# A minibinder interface on a Mur ligase family protein

The target was a Mur ligase family protein from Bacteroidota.

Target sequence: MREKGVPVISEIELAWRYSKDAKIIAITGSNGKSTTTALTYHIFEQAGLSTAMVGNIGLSYARQVATAPADYYVIEVSSFQLDDIKEFKPNVAILLNITPDHLDRYDYKMENYVASKFRIAMNQTKEDFFIYCADDPEIRNFLAKKTFIQHQYLLRLWNQRKKADSLRMNN

Starting binder: MSEEKRRELLDKLIREAARIFRGKGRDALEEFLSLLRGIIIIIAPPKSDEEFEAAFEEVRRRLRERLS

Predicted complex (target, then binder):
Amino acid sequence: MREKGVPVISEIELAWRYSKDAKIIAITGSNGKSTTTALTYHIFEQAGLSTAMVGNIGLSYARQVATAPADYYVIEVSSFQLDDIKEFKPNVAILLNITPDHLDRYDYKMENYVASKFRIAMNQTKEDFFIYCADDPEIRNFLAKKTFIQHQYLLRLWNQRKKADSLRMNN
Amino acid sequence: MSEEKRRELLDKLIREAARIFRGKGRDALEEFLSLLRGIIIIIAPPKSDEEFEAAFEEVRRRLRERLS
Repeated sequence: MREKGVPVISEIELAWRYSKDAKIIAITGSNGKSTTTALTYHIFEQAGLSTAMVGNIGLSYARQVATAPADYYVIEVSSFQLDDIKEFKPNVAILLNITPDHLDRYDYKMENYVASKFRIAMNQTKEDFFIYCADDPEIRNFLAKKTFIQHQYLLRLWNQRKKADSLRMNN
Repeated sequence: MSEEKRRELLDKLIREAARIFRGKGRDALEEFLSLLRGIIIIIAPPKSDEEFEAAFEEVRRRLRERLS
């Protein structure tokens, strides 16, 4: 860990260490992650699942695990939080998109920001799932250079995929 | 979790998604269908990519029926 003024273990790492019996859905992206997280949580809750919505959206993951543990955690994570993980391993990782943002924090190099986002999947195994937008050029370029062993599933975002539009037409 | 419980949770998920998205624009539903991939994986983890795609297509078909 690069900052000595913070705990040796990040909040996400600590919370995950004490919630390994739960199922973890981690969501990141440049745009839309808070909305996606909230909507995923709503559906889980309405389906009667023991679920908590935590992470970058103002709810403390560690506090939730300590005081009111759940069976499922829907976690919004930022690139800054992902920079500090070590063993954090979501069962399902979702990477919505990558557009230029926060580059002043990444040496003005897009590749560093992209690498930070992909840390969401870095500890996943073949039993875990990585869902991403195949039409996003930064995601596509990074995947062309790396091999991932976990299950990979394509996410089609509305404004970038004509195939999603055509699927409404099957009667 | 048991197969029966999985089926019950998927049925509830389909009913709630249909309720939420009745009367919404097509764009909102399609975005959410993509996210349902994650939910389905957690509730009913597939043994293969082929099994997953079949399960996802069935969920999408059932949602379309309820929204028609």

All structures and binding effects described here were computed rather than measured, and they could be mistaken.

## Contacts along the binder's three helices

The first step made the mutation G38A in the binder's second helix, where the glycine had grazed target V92 and I131. With G38A in place, predicted binding was about the same, and the starting design remained the running best. The binder shifted, and the alanine brushed target I94 and I131, so a methyl group apparently fitted without adding much.

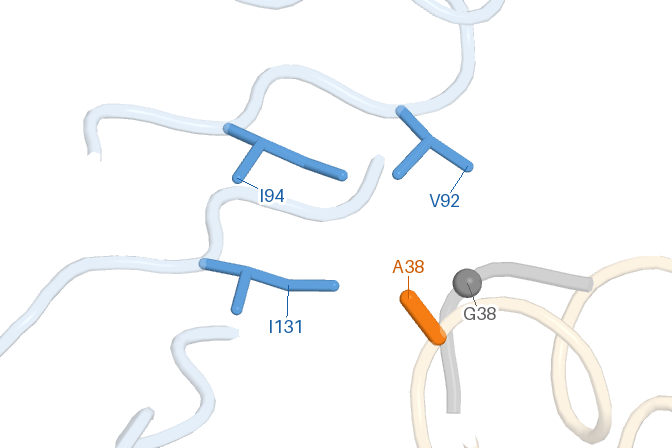
G38A beside target V92, I94 and I131, with the old side chain in gray, the new one in orange and target residues in blue. Here and below, any dashes link polar atoms that lie close in one sampled model; a bond that most other predictions lack is treated as absent in the text.

F52M replaced a third-helix phenylalanine that had rested against target Y153. Versus the running best, the variant was predicted to be an equally good binder, and it was not kept. The methionine made no lasting contact, while binder E16 gained a hydrogen bond to target H42 as the binder moved. The aromatic contact seemed dispensable.

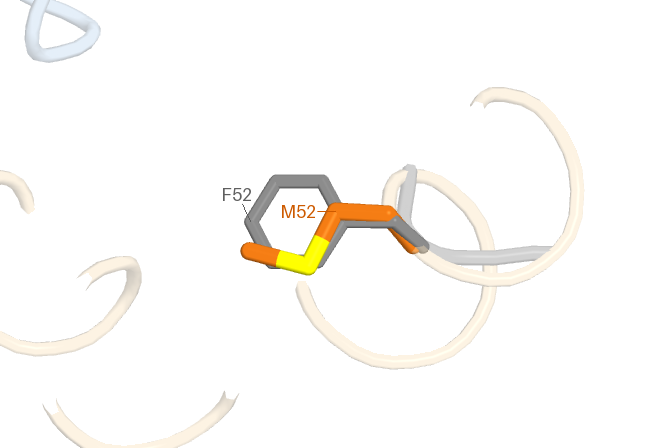
F52M, with the old binder laid onto the new pose and no target residue close enough to draw.

E16H/R64Y changed a first-helix glutamate lying against target Q46 and an arginine that skimmed target L167. The pair appeared to have no effect on predicted binding and was set aside. The variant could not be placed reliably on the target, so the tie said little about either position.

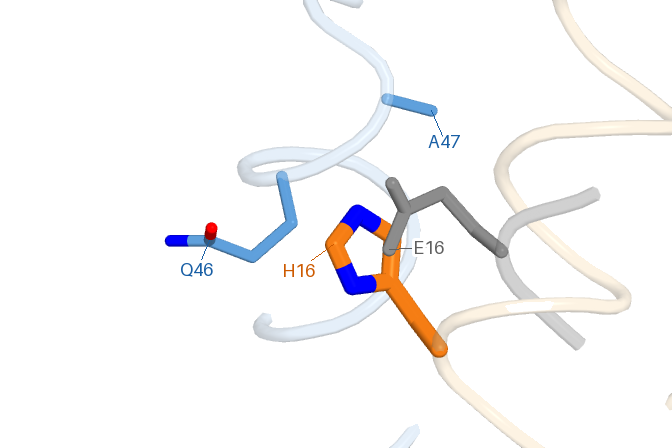
E16H near target Q46 and A47.

E16A/I39A shortened the same glutamate, along with a second-helix isoleucine that had leaned on target T40 and F44. With both alanines in place, the binder was predicted to bind far better, and it became the running best. Binder A16 met target Q46 and A47, while binder A39 retained F44. In the shifted complex, binder R19 hydrogen-bonded to the backbone of target Q46, and binder I41 and I43 reached target V92 and F44, respectively, although binder L13 left target I43. Smaller side chains may have let the helices seat more snugly, but neither mutation could be credited alone.

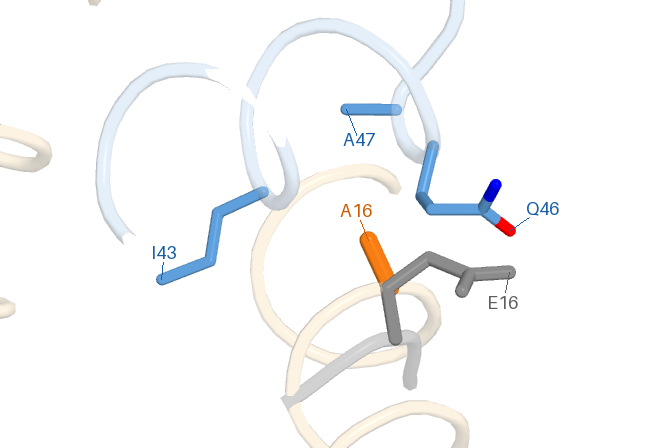
E16A with target I43, Q46 and A47.

## The hydrophobic core and the third helix

I42M altered a binder isoleucine nestled among target K23, I24, I25, F44, Y72 and V92. Versus the running best, the variant was computed to bind equally well, and the isoleucine stayed. Methionine touched the same residues, while binder R19 switched from the backbone of target Q46 to its side chain. This largely hydrophobic pocket seemed to accept either a branched or a flexible nonpolar group.

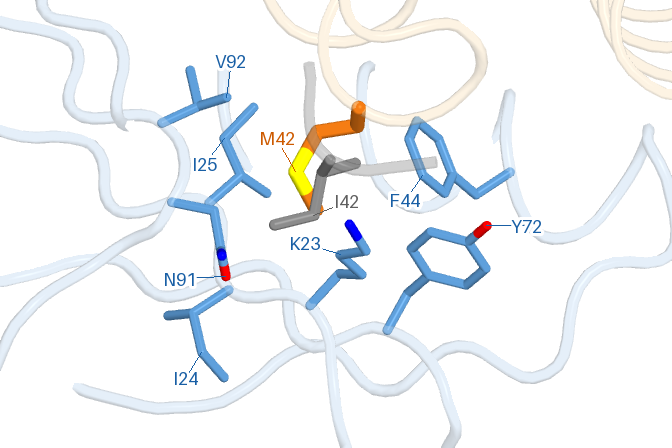
I42M among target K23, I24, I25, F44, Y72 and V92.

L35I/F52Q changed a leucine touching target T36 and L167, and the phenylalanine, which by then had no stable partner. The pair appeared to improve predicted binding and was carried forward. Binder I35 lay against target T36, I94, L96 and L155, and Q52 hydrogen-bonded to target Y153. The binder moved, with R19 again switching to the side chain of target Q46, and I41 and P46 losing target V92 and F129. A better nonpolar fit, the new polar contact, or both could have been responsible.

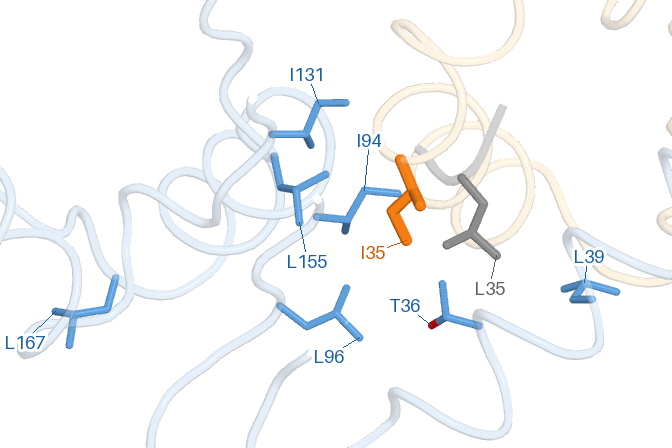
L35I with target T36, I94, L96, L155 and L167.

E53A removed a third-helix glutamate that had no persistent contact with the target. With E53A in place, the model suggested better binding, and the variant became the running best. The alanine made no contact either, though distant binder R19 regained its bond to the backbone of target Q46. Local contacts did not explain the gain; alanine's preference for helices might have contributed.

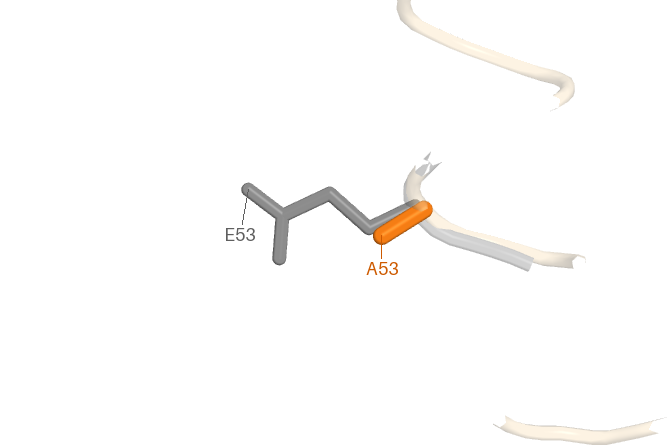
E53A, with the old binder laid onto the new pose and no target residue within drawing range.

## The rim near target A47 and L155

K12F/R19V replaced a first-helix lysine resting on target A47 and the arginine bonded to both the backbone and side chain of target Q46. Versus the running best, this variant was predicted to be a far weaker binder and was dropped. No dependable bound arrangement emerged. Valine cannot make arginine's side-chain hydrogen bonds, which offered a plausible cause, but the bulky phenylalanine may also have mattered.

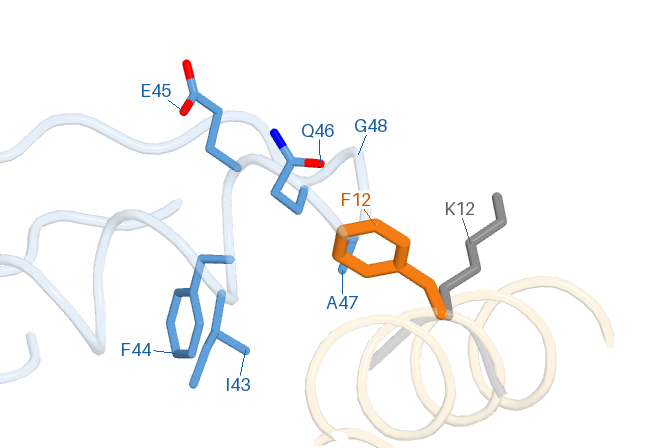
K12F near target Q46, A47 and G48, with the variant laid onto the earlier design's pose.

K12R changed only the lysine beside target A47, preserving its charge. The mutation appeared to impair predicted binding and was not kept. The arginine hydrogen-bonded to the backbone of target A47 and G48, but the binder shifted. Although its I42 gained target I24, its F32 lost target T36 and T40, and its I35 lost target I94. New bonds at the rim may have come at the expense of core packing.

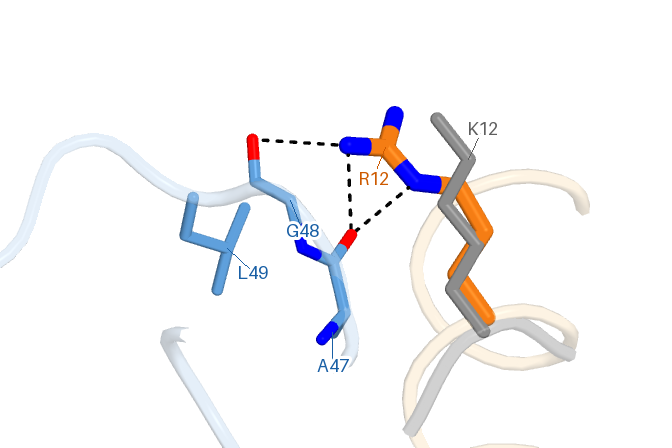
K12R beside target A47, G48 and L49, with the old binder laid onto the new pose.

S34D replaced a second-helix serine that, in the running best, only brushed target I131 and D165. With S34D in place, the binder was expected to bind better, and the mutation was retained. The aspartate lay against target L155 and hydrogen-bonded to the backbone of R156, contacts the serine had made in the starting design. A carboxylate is a good acceptor for a backbone NH, and it may have held this target loop more securely.

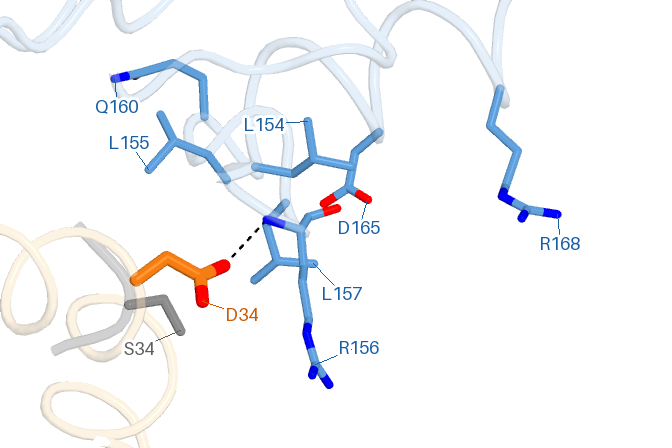
S34D near target L155, R156, D165 and R168.

K12R was then tried on the design carrying D34, where the lysine made only glancing contact with target A47. Versus the running best, the variant was predicted to bind about equally, and lysine stayed. The arginine touched A47 and bonded to its backbone, this time without dislodging the core contacts. In neither background did extra hydrogen bonding here bring a predicted benefit.

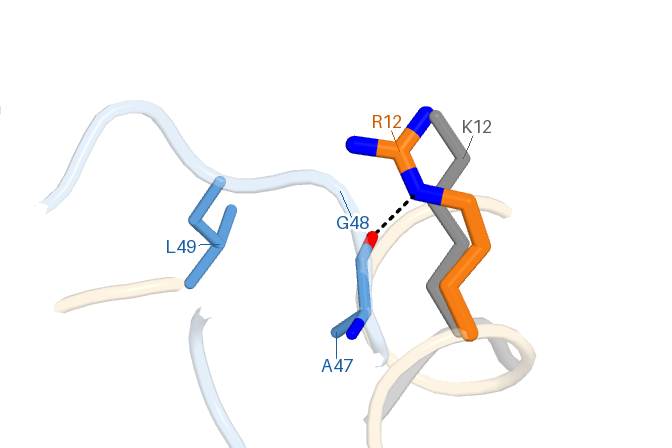
K12R on the D34 design, near target A47, G48 and L49, with the old binder laid onto the new pose.

## The second helix and its adjoining loop

D34V/A39I replaced the aspartate engaging target L155 and R156, and the alanine against target F44. The pair appeared to impair predicted binding severely and was discarded. Valine kept L155 but lost the backbone bond. The restored isoleucine touched target T40 and F44, while the binder shifted and its F32 left target T36. Either the missing polar anchor or the returning bulk could have been costly.

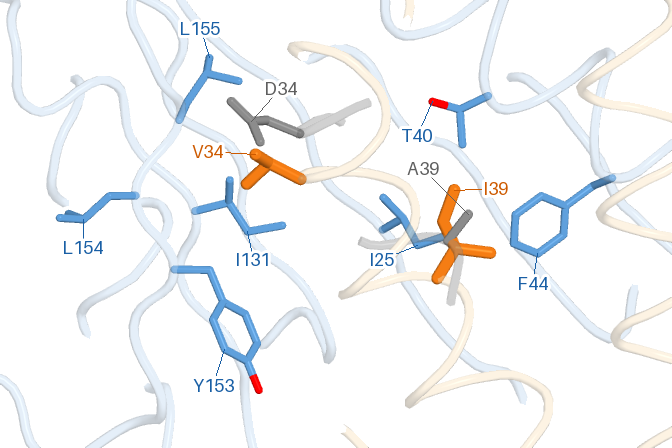
D34V/A39I with target T40, F44, Y153 and L155.

I41P/P46A changed an isoleucine resting on target V92, F129 and Y153, and a loop proline touching F129. With these mutations in place, predicted binding was far worse, and the running best stood. The model found no trustworthy placement. Proline lacks the backbone NH that a helix needs and may have distorted this one, although the loss of the loop proline was not tested separately.

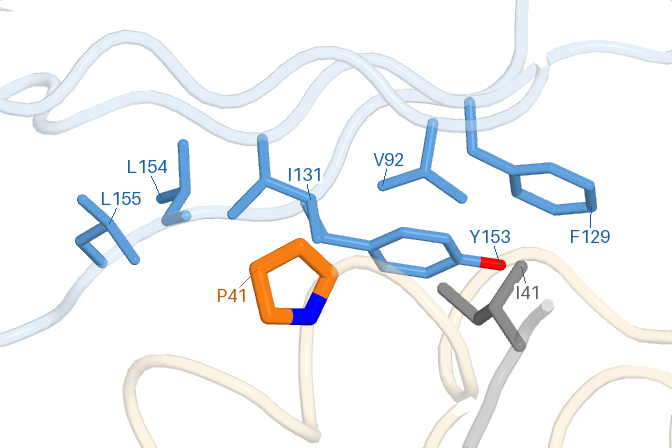
I41P near target V92, F129 and Y153, with the variant laid onto the earlier design's pose.

D27E lengthened an aspartate near the start of the second helix that had no regular target partner. Versus the running best, the variant was predicted to be much weaker and was rejected. The binder shifted, but the glutamate also stayed clear of the target. The contacts left the loss unexplained, and an effect on the binder's own structure was only a possibility.

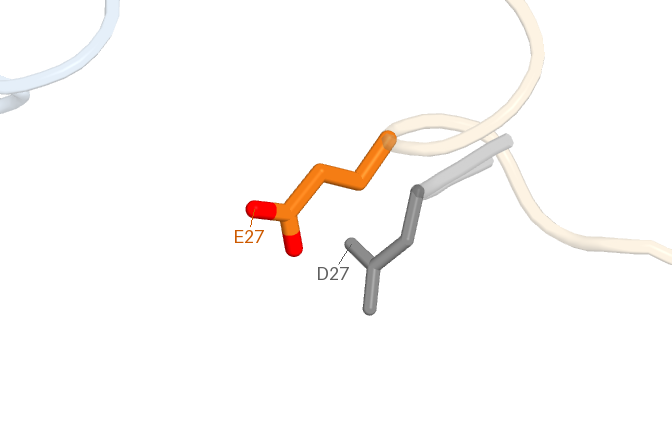
D27E, with the old binder laid onto the new pose and no target residue near enough to show.

I41A trimmed the isoleucine spanning target V92, F129 and Y153. It appeared to impair predicted binding, so isoleucine was retained. Alanine reached only F129. Because alanine suits a helix, this single mutation pointed to lost hydrophobic packing as the cause.

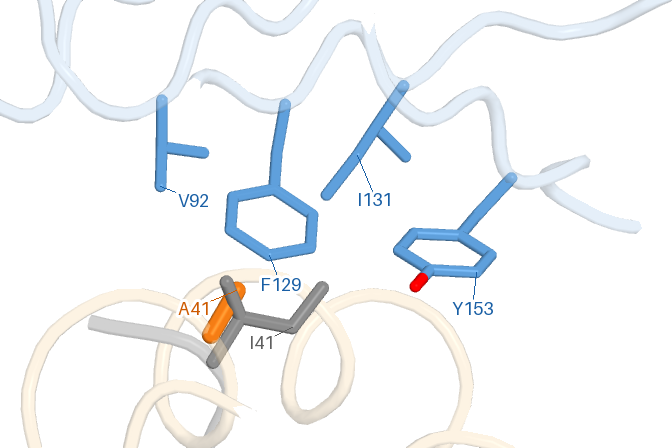
I41A facing target V92, F129, I131 and Y153.

A39T/P45I changed the alanine against target F44 and a loop proline with no enduring target contact. With the pair in place, computed binding was far worse, and neither mutation was kept. The bound position was too uncertain to interpret. A branched, polar threonine may have fitted poorly against F44, or the loop may have needed proline's rigidity.

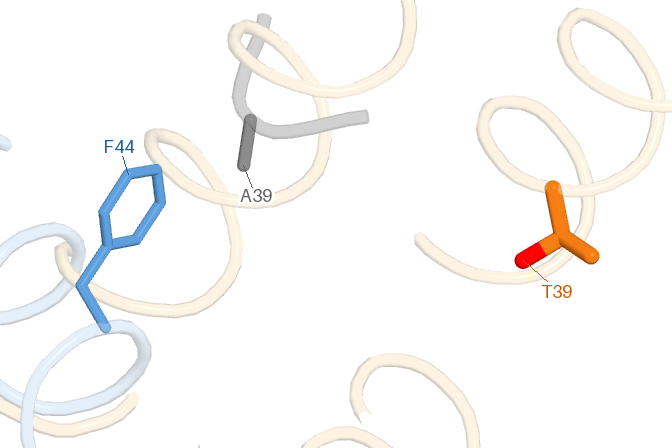
A39T beside target F44, with the variant laid onto the earlier design's pose.

I43V shortened a binder isoleucine touching target F44 and Y72. Versus the running best, the variant was predicted to be an equally good binder, and it was not adopted. Valine kept both partners and also met target L49, suggesting that a slightly smaller nonpolar group sufficed.

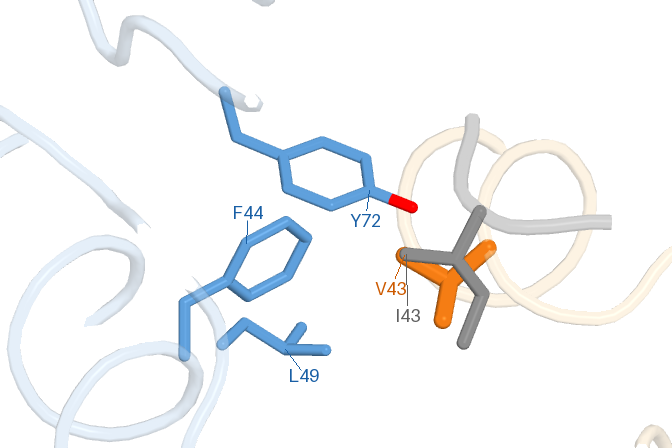
I43V with target F44, L49 and Y72.

R37H replaced a binder arginine lying against target Y153. The mutation appeared to impair predicted binding greatly and was dropped. Histidine still touched Y153, but binder F32, I35 and I43 lost target T36, I94 and Y72, respectively. Arginine's length and charge suit an aromatic ring, and that pairing may have helped align the whole helix.

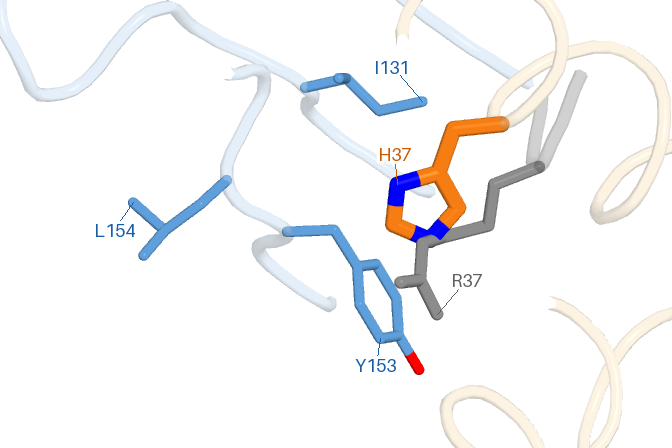
R37H with target I131, Y153 and L154.

## The assembled interface

The best design overall carried E16A/S34D/L35I/I39A/F52Q/E53A. It was predicted to bind far better than the starting design, with a confidently modelled interface.

Final binder: MSEEKRRELLDKLIRAAARIFRGKGRDALEEFLDILRGAIIIIAPPKSDEEQAAAFEEVRRRLRERLS

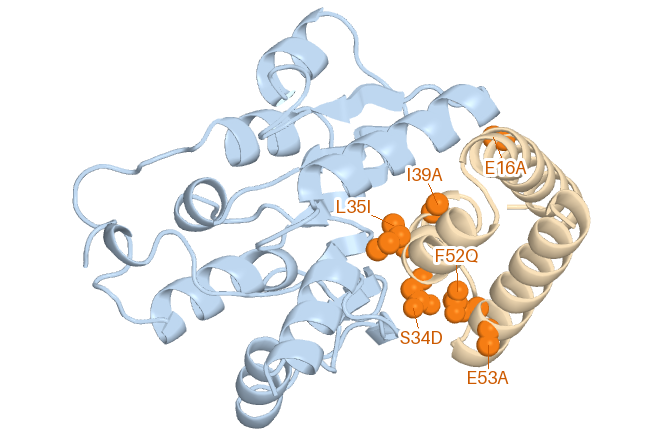
The whole final complex, with the target in pale blue, the binder in pale orange and side chains that differ from the start as orange spheres.

The predictions favored a hydrophobic core centered on the binder's second helix. Binder I35 met target T36, I94 and L155, and position 41 needed enough nonpolar bulk to span target V92, F129 and Y153. Binder positions 42 and 43, beside target F44 and Y72, tolerated conservative nonpolar swaps. Binder I20, F21 and F32, never varied, covered the target helix around L39 and I43. Small side chains were favored at binder positions 16 and 39, though only in combination.

Around this core, the predictions favored binder D34 bonded to the backbone of target R156, R37 against target Y153 and, less certainly, R19 bonded to target Q46. Binder Q52 also sat against Y153, but its contribution was never isolated. Away from the contacts, alanine was preferred to glutamate at binder position 53, and aspartate to glutamate at 27.

The predictions argued against shrinking binder I41 or exchanging R37 for histidine, and gave no reason to put arginine at position 12. Paired mutations also cautioned against proline within the second helix, removal of the loop prolines, branched side chains at 39, and nonpolar replacements for R19 or D34.